# Replacements in a nanobody against a Gillisia protein

The target is a putative signal transducing protein from Gillisia.

Target sequence: MNFITVFSTPNSFQIAIIRNLFDMEGIAYRIFDDVMNSAAGIAGLGNHGVRVQVSEDDYIKARYIIDKAEF

Starting nanobody, numbered sequentially along the chain: EVQLVESGGGLVQPGGSLRLSCAASGRYSSLIAMGWFRQAPGKGRELVASISLSTGRTYYPDSVEGRFTISRDNAKRMVYLQMNSLRAEDTAVYYCAADAPYGYGYGYAYWGQGTQVTVSS

This is the structural model for those sequences.
Amino acid sequence: MNFITVFSTPNSFQIAIIRNLFDMEGIAYRIFDDVMNSAAGIAGLGNHGVRVQVSEDDYIKARYIIDKAEF
Amino acid sequence: EVQLVESGGGLVQPGGSLRLSCAASGRYSSLIAMGWFRQAPGKGRELVASISLSTGRTYYPDSVEGRFTISRDNAKRMVYLQMNSLRAEDTAVYYCAADAPYGYGYGYAYWGQGTQVTVSS
């Protein structure tokens, strides 16, 4: 089972909304904060965003949910 | 880098059927999903069907009520929309659209020119 990125944003409110929506629909997701993952310790590099990943099987439904959220 | 061309639109009587086709050219293998959208005069564009090109999973909003079926033929780089039990409210321009996963934004990145479907007695 492959997980692929369905959405990326630096906006924490959007991430919170997406987590709620995916939880309601029973969609398994993974959250990656790219700033934390690039932990080379370089303070002041702007956020690269937070990536949200879902399985390939859930991608179509997850994409629709994100599109309807109208960010 | 991907072009989409719709065909199959036309005039059809209420209760009739119509099959739309979407031919994709360019870097087809970069696409994850394709879908059909429609836009009636004075209304916003709405999704009516989508399909994963890798898994074949489909999604339909409630508005089409099991009347529409999307399918794909990856070997021919084609996506189809079978529309049955058509009603006057289905009258719209229908657009084929394709999603690629790694761009800025989260909407469908590629769009066709559209094909008119008119349901009228």

Every structure and outcome here comes from computed predictions of the interface, and none from measurement.

1. What consequence does I51W have for binding to the target? Binding is predicted to weaken, so the starting design remains the baseline, the best design so far and the one on which the next mutant is built. The replacement puts a bulky indole ring in place of the binder's Ile51, in the CDR2 loop. Neither version has a reliable placement on the target, so contacts cannot explain the loss.

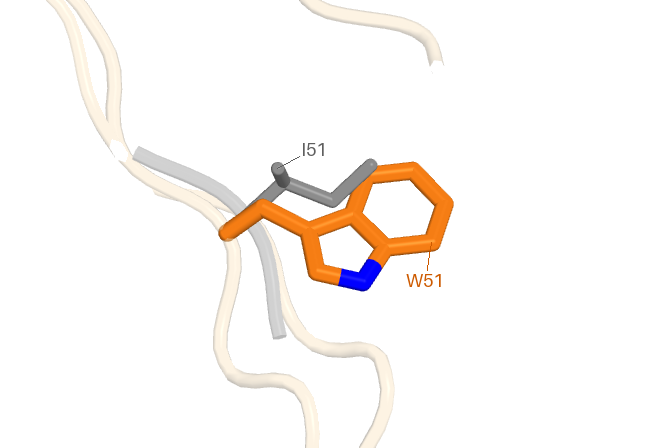
I51W, with the old binder laid onto the new pose, the old side chain in gray and the new in orange; target residues, blue in these close-ups, are too distant to be drawn here. These views use one predicted model apiece and draw its polar contacts as dashes; some don't hold up in repeat predictions, and the text doesn't count them.

2. What's the binding verdict on Y106W? Indifferent: no real change is predicted, and the baseline keeps Tyr106. This replacement in the binder's CDR3 exchanges one large aromatic side chain for a still larger one. How the nanobody sits on the target is uncertain with either ring.

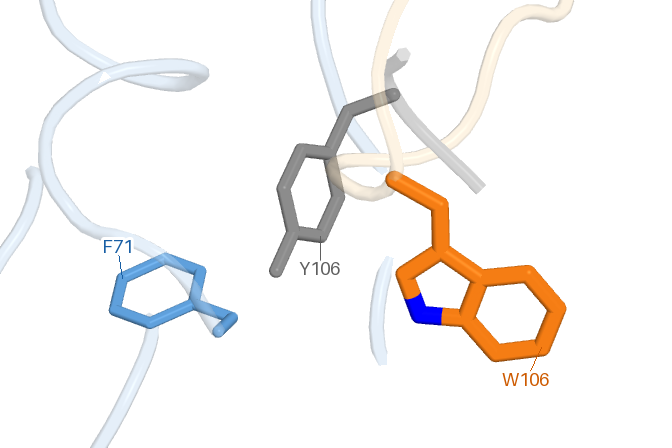
Y106W near target Phe71, with the old binder laid onto the new pose.

3. Should A33V be carried forward? No; it is predicted to undermine binding. Valine adds two methyl groups to the binder's small Ala33 in CDR1, branching right next to the backbone. The position may have little room to spare, but that is only an inference, since neither complex is modelled with confidence.

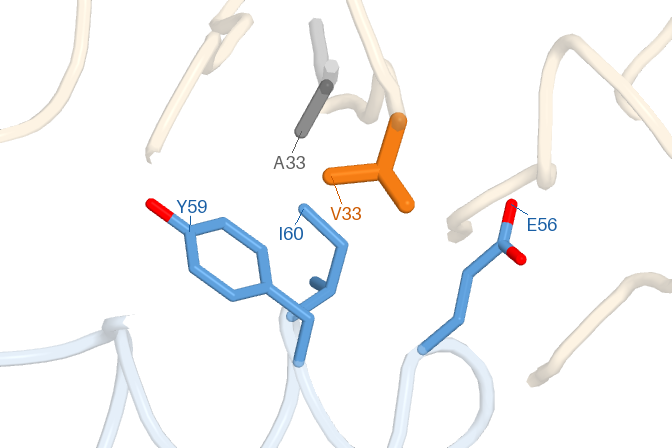
A33V with target Glu56, Tyr59 and Ile60.

4. Is binding preserved, improved or reduced following T55Y? Reduced, by prediction, and the baseline keeps Thr55. Tyrosine retains a hydroxyl at this CDR2 position but holds it much farther out, at the end of an aromatic ring. With no dependable pose before or after, the loss cannot be traced to a particular contact.

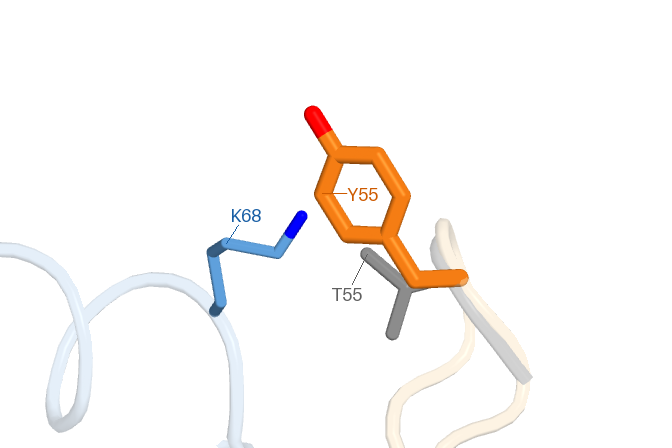
T55Y near target Lys68, with the old binder laid onto the new pose.

5. What does D99N do to binding? Predicted binding becomes weaker, so the replacement is dropped. Asparagine has nearly the shape of the binder's Asp99 in CDR3, but it lacks the negative charge and turns a hydrogen bond acceptor into a donor. That suggests the carboxylate matters, although both complexes are too uncertain to identify a partner for it.

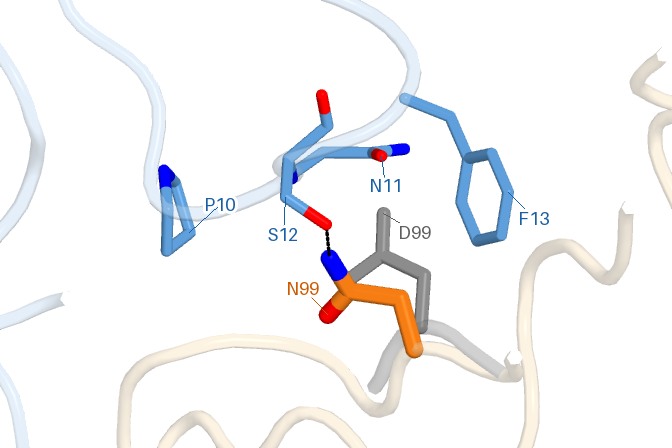
D99N with target Pro10, Asn11, Ser12 and Phe13, the old binder laid onto the new pose.

6. What's the verdict on Y108H? Unfavorable: weaker binding is expected, and the baseline keeps Tyr108. Histidine gives this CDR3 position a smaller, more polar ring with less surface for packing. Whether that is the cause remains open, as neither design settles convincingly onto the target.

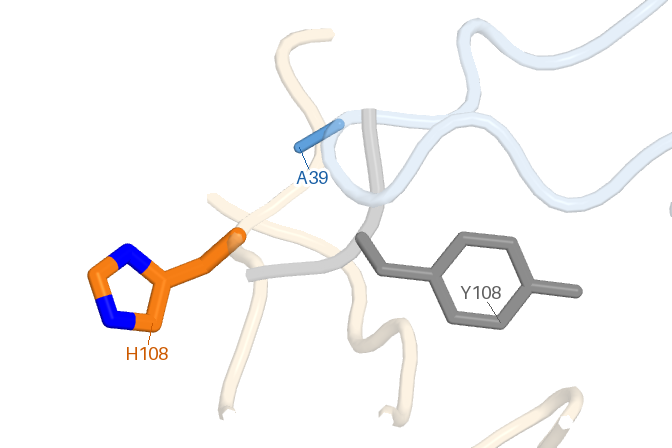
Y108H near target Ala39, with the old binder laid onto the new pose.

7. Should S54D go into the design? No; it seems to weaken the modelled binding. The binder's Ser54 in CDR2 trades a small neutral side chain for a negatively charged one. Repulsion from acidic target residues is conceivable, but there is no trustworthy pose in which to check it.

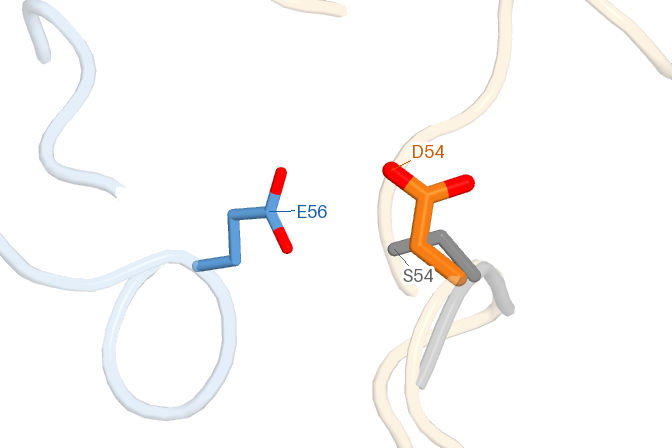
S54D near target Glu56, with the old binder laid onto the new pose.

8. Does A33I preserve, improve or reduce binding? It reduces predicted binding, and the starting design is still the baseline. Isoleucine is larger than the valine already tried at this CDR1 position, and the binder's placement stays unresolved. Both branched side chains do worse than alanine, which supports the idea that space is tight.

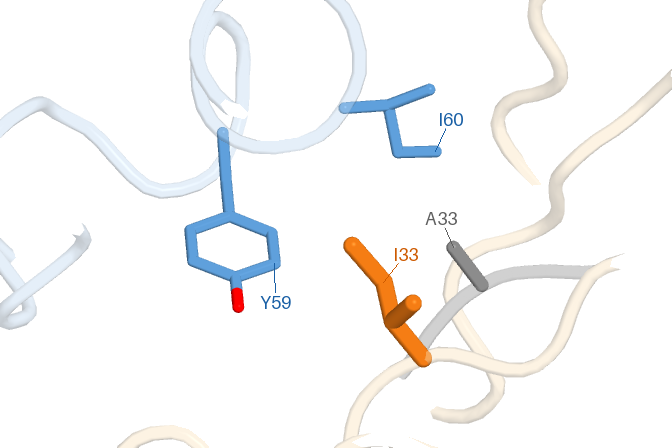
A33I with target Tyr59 and Ile60.

9. What consequence does Y106H have for binding? Binding is predicted to strengthen, and this mutant becomes the baseline. The nanobody now has a credible pose, in which the backbone of its His106 in CDR3 forms a hydrogen bond to target Arg63. Since that bond uses the main chain, the benefit of histidine may be indirect. Its smaller ring perhaps lets the loop settle where tyrosine and tryptophan do not.

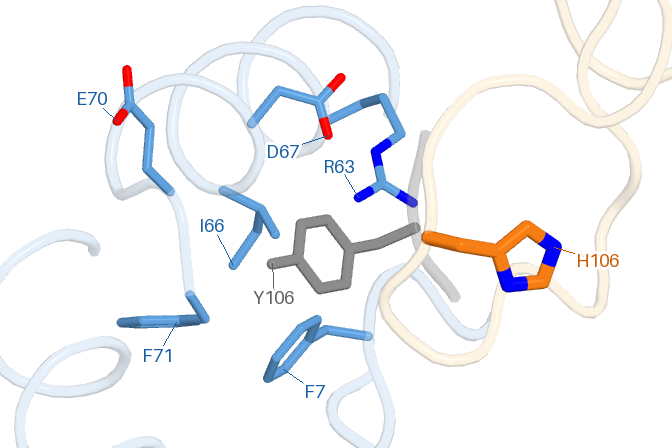
Y106H with target Phe7, Arg63, Ile66, Asp67, Glu70 and Phe71.

10. What's the binding verdict on R57E? Unfavorable: computed binding is weaker, and the replacement is discarded. In the baseline, the binder's Arg57 in CDR2 lies against target Asp57 and forms a salt bridge with it. Glutamate reverses the charge, and the pose becomes uncertain. The likely reason is that an attraction has turned into a repulsion between two carboxylates.

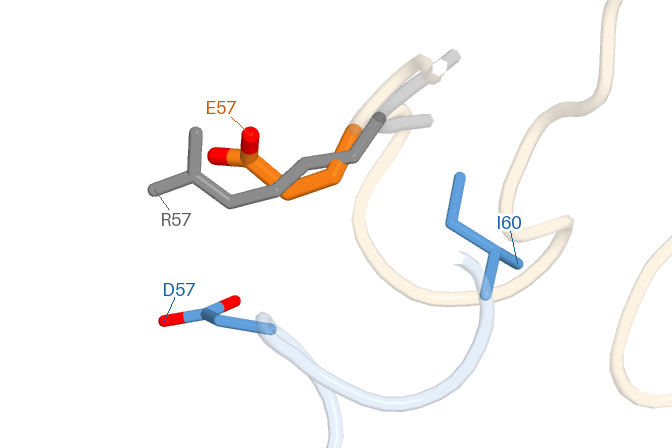
R57E with target Asp57 and Ile60.

11. Should T55G be carried forward? No; the prediction is for poorer binding. The binder's Thr55 in CDR2 rests against target Glu56, whereas the glycine mutant has no well-defined placement. Glycine removes the side chain and may also loosen the loop. Since tyrosine also did worse here, on the starting design, a modest size appears to suit the position.

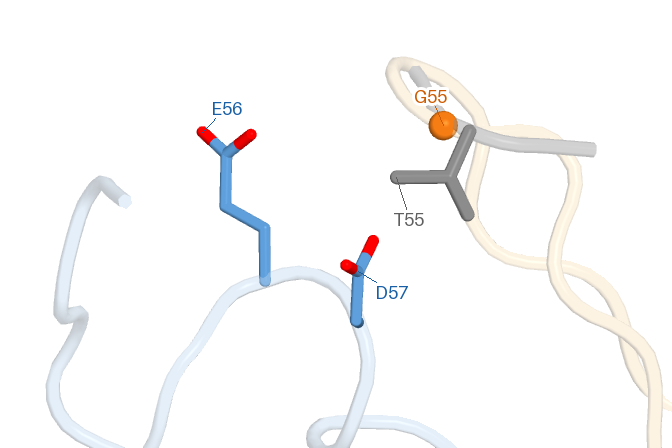
T55G with target Glu56 and Asp57.

12. Is binding preserved, improved or reduced following Y59T? Greatly reduced, according to the prediction, so the baseline stands. The binder's Tyr59 in CDR2 leans on Ile60 and Tyr64, a hydrophobic patch on a target helix. With threonine, the complex is no longer modelled reliably. A short, polar side chain probably cannot reach and cover that patch.

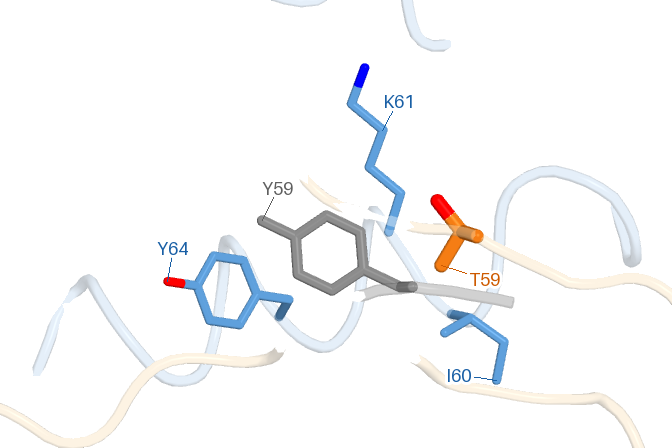
Y59T with target Ile60, Lys61 and Tyr64.

13. What does A109E do to binding? Predicted binding becomes stronger, making Y106H+A109E the baseline. Neither alanine nor glutamate at this CDR3 position touches the target consistently. The gains appear elsewhere: binder Ser50 now meets target Ile60, and the backbone of binder Tyr104 gains a hydrogen bond to target Ser8. Glutamate may influence how the loop sits, but the contacts do not show how.

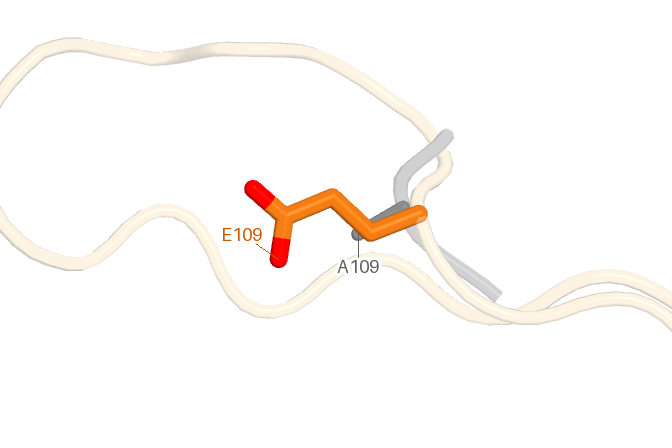
A109E, with no target residue close enough to be drawn.

14. What's the verdict on I32V? Unfavorable: binding is expected to weaken, and the baseline keeps Ile32. This CDR1 residue nestles against target Ile4 and Tyr59. Valine, one carbon smaller, still meets the tyrosine but loses the isoleucine. A new contact between binder Ala33 and target Tyr59 apparently does not make up for the shorter reach.

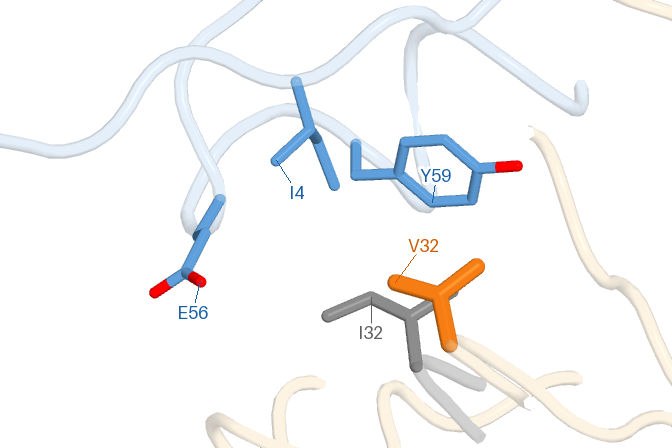
I32V with target Ile4, Glu56 and Tyr59.

15. Should Y104K go into the design? It is optional; predicted binding seems unaffected, and the baseline stays as it is. The binder's Tyr104 in CDR3 lies against target Ser8 and Arg51, and its backbone hydrogen bonds with that serine. Lysine only grazes target Ser8. The contacts do not explain why losing so much makes so little difference, a reminder that a well-connected residue is not always essential.

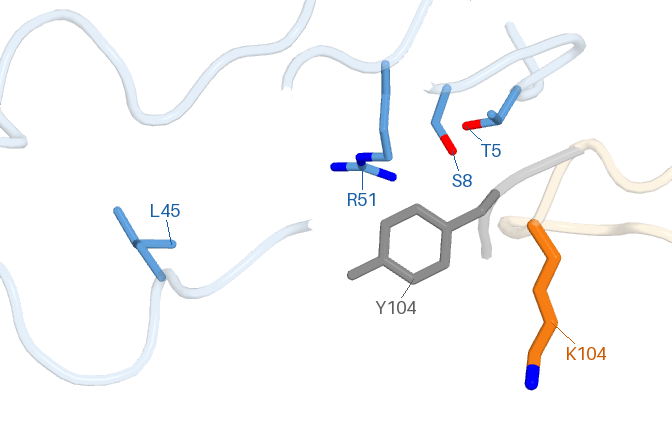
Y104K with target Thr5, Ser8, Leu45 and Arg51.

16. Does R57M preserve, improve or reduce binding? It reduces modelled binding, so Arg57 stays in the binder's CDR2. Methionine is long and flexible enough to keep touching target Asp57, but it has no charge and the salt bridge disappears. Together with R57E, this suggests that filling the space is not enough, and that arginine's charged, hydrogen-bonding tip contributes.

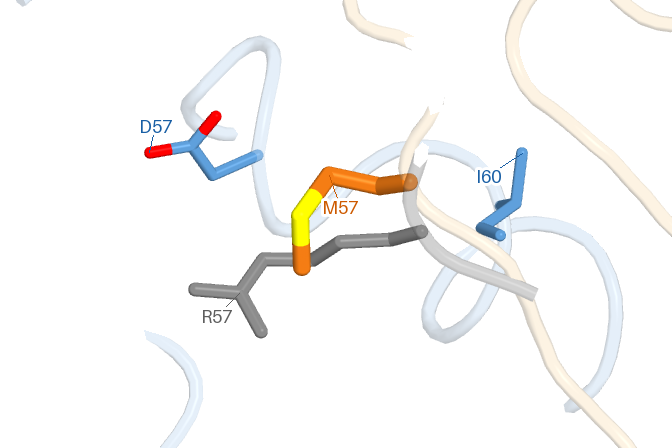
R57M with target Asp57 and Ile60.

17. What consequence does Y59L have for binding? Binding is predicted to become much stronger, and the replacement joins the baseline. Leucine at this CDR2 position keeps tyrosine's contacts with target Ile60 and Tyr64 and adds target Lys61. Over in CDR3, binder Pro101 now meets target Ile4, and binder Tyr108 rests on target Arg63. Leucine plausibly fits the helix more snugly than the long, rigid tyrosine, while supplying the hydrophobic reach that threonine lacks.

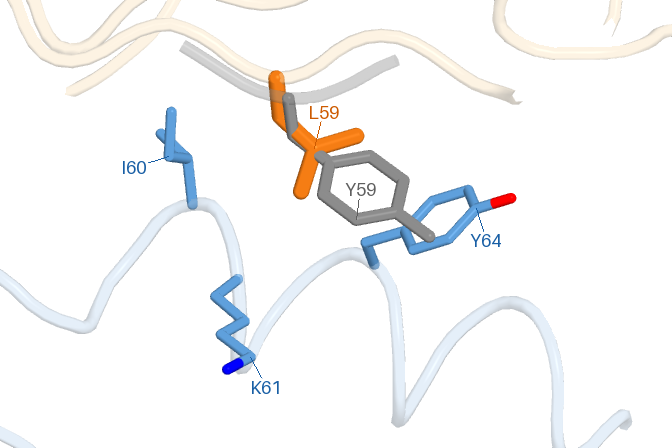
Y59L with target Ile60, Lys61 and Tyr64.

18. What's the binding verdict on A33R? Strongly unfavorable: predicted binding is far weaker, and the baseline keeps Ala33. This CDR1 alanine only brushes target Tyr59 and Ile60, and with arginine the pose can no longer be trusted. A long, charged side chain probably crowds that hydrophobic surface. Valine and isoleucine also did worse than alanine, so lack of room is the simplest explanation for all three.

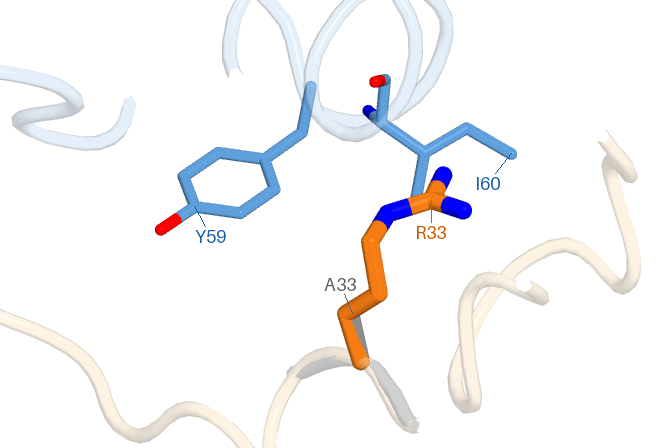
A33R with target Tyr59 and Ile60, the mutant laid onto the earlier design's pose.

The best design overall is Y59L+Y106H+A109E. It is predicted to bind far better than the starting nanobody, though confidence in its modelled interface is only moderate.

Final sequence: EVQLVESGGGLVQPGGSLRLSCAASGRYSSLIAMGWFRQAPGKGRELVASISLSTGRTLYPDSVEGRFTISRDNAKRMVYLQMNSLRAEDTAVYYCAADAPYGYGHGYEYWGQGTQVTVSS

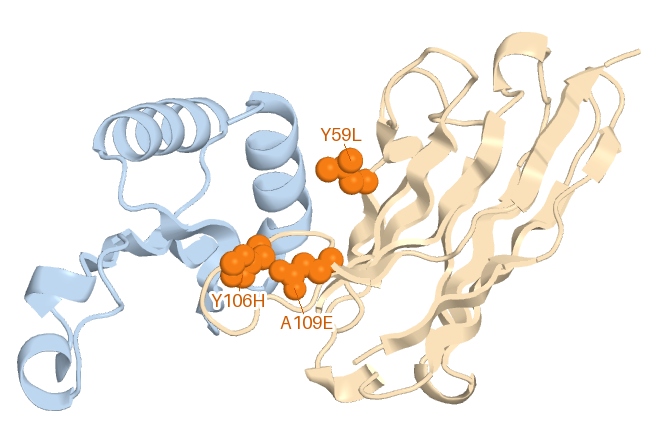
The whole final complex, with the target in pale blue, the binder in pale orange and the side chains changed by Y59L+Y106H+A109E as orange spheres.

What does this target want from a binder? The predictions favor hydrophobic cover for the helix that carries target Tyr59, Ile60, Lys61 and Tyr64. At binder position 59, a medium-sized aliphatic leucine does best of the residues tried, and framework Leu47 joins it against target Tyr64. Binder position 32 benefits from isoleucine's reach to both target Ile4 and Tyr59, with binder Pro101 also touching that Ile4.

Around this core, the predictions favor matched polar partners. Binder Arg57 pairs with target Asp57, through a salt bridge in earlier baselines and a hydrogen bond to its backbone in the final design. Binder Asp99 hydrogen bonds to target Tyr59, which may be why a carboxylate is preferred there, and the compact binder Thr55 sits against target Glu56. Target Arg63 is met by binder Tyr108 and the backbone of binder Gly105. Histidine at binder position 106 and glutamate at 109 are favored too, probably indirectly, since neither is among the final design's steady contacts. Binder position 104 tolerates lysine in place of tyrosine.

On the binder, the predictions argue against enlarging Ala33, shortening Ile32, removing or reversing the charge of Arg57, neutralizing Asp99, or putting a short polar residue at position 59. They also disfavor glycine at 55 and, with less structural evidence, tyrosine at 55, tryptophan at 51, aspartate at 54 and histidine at 108.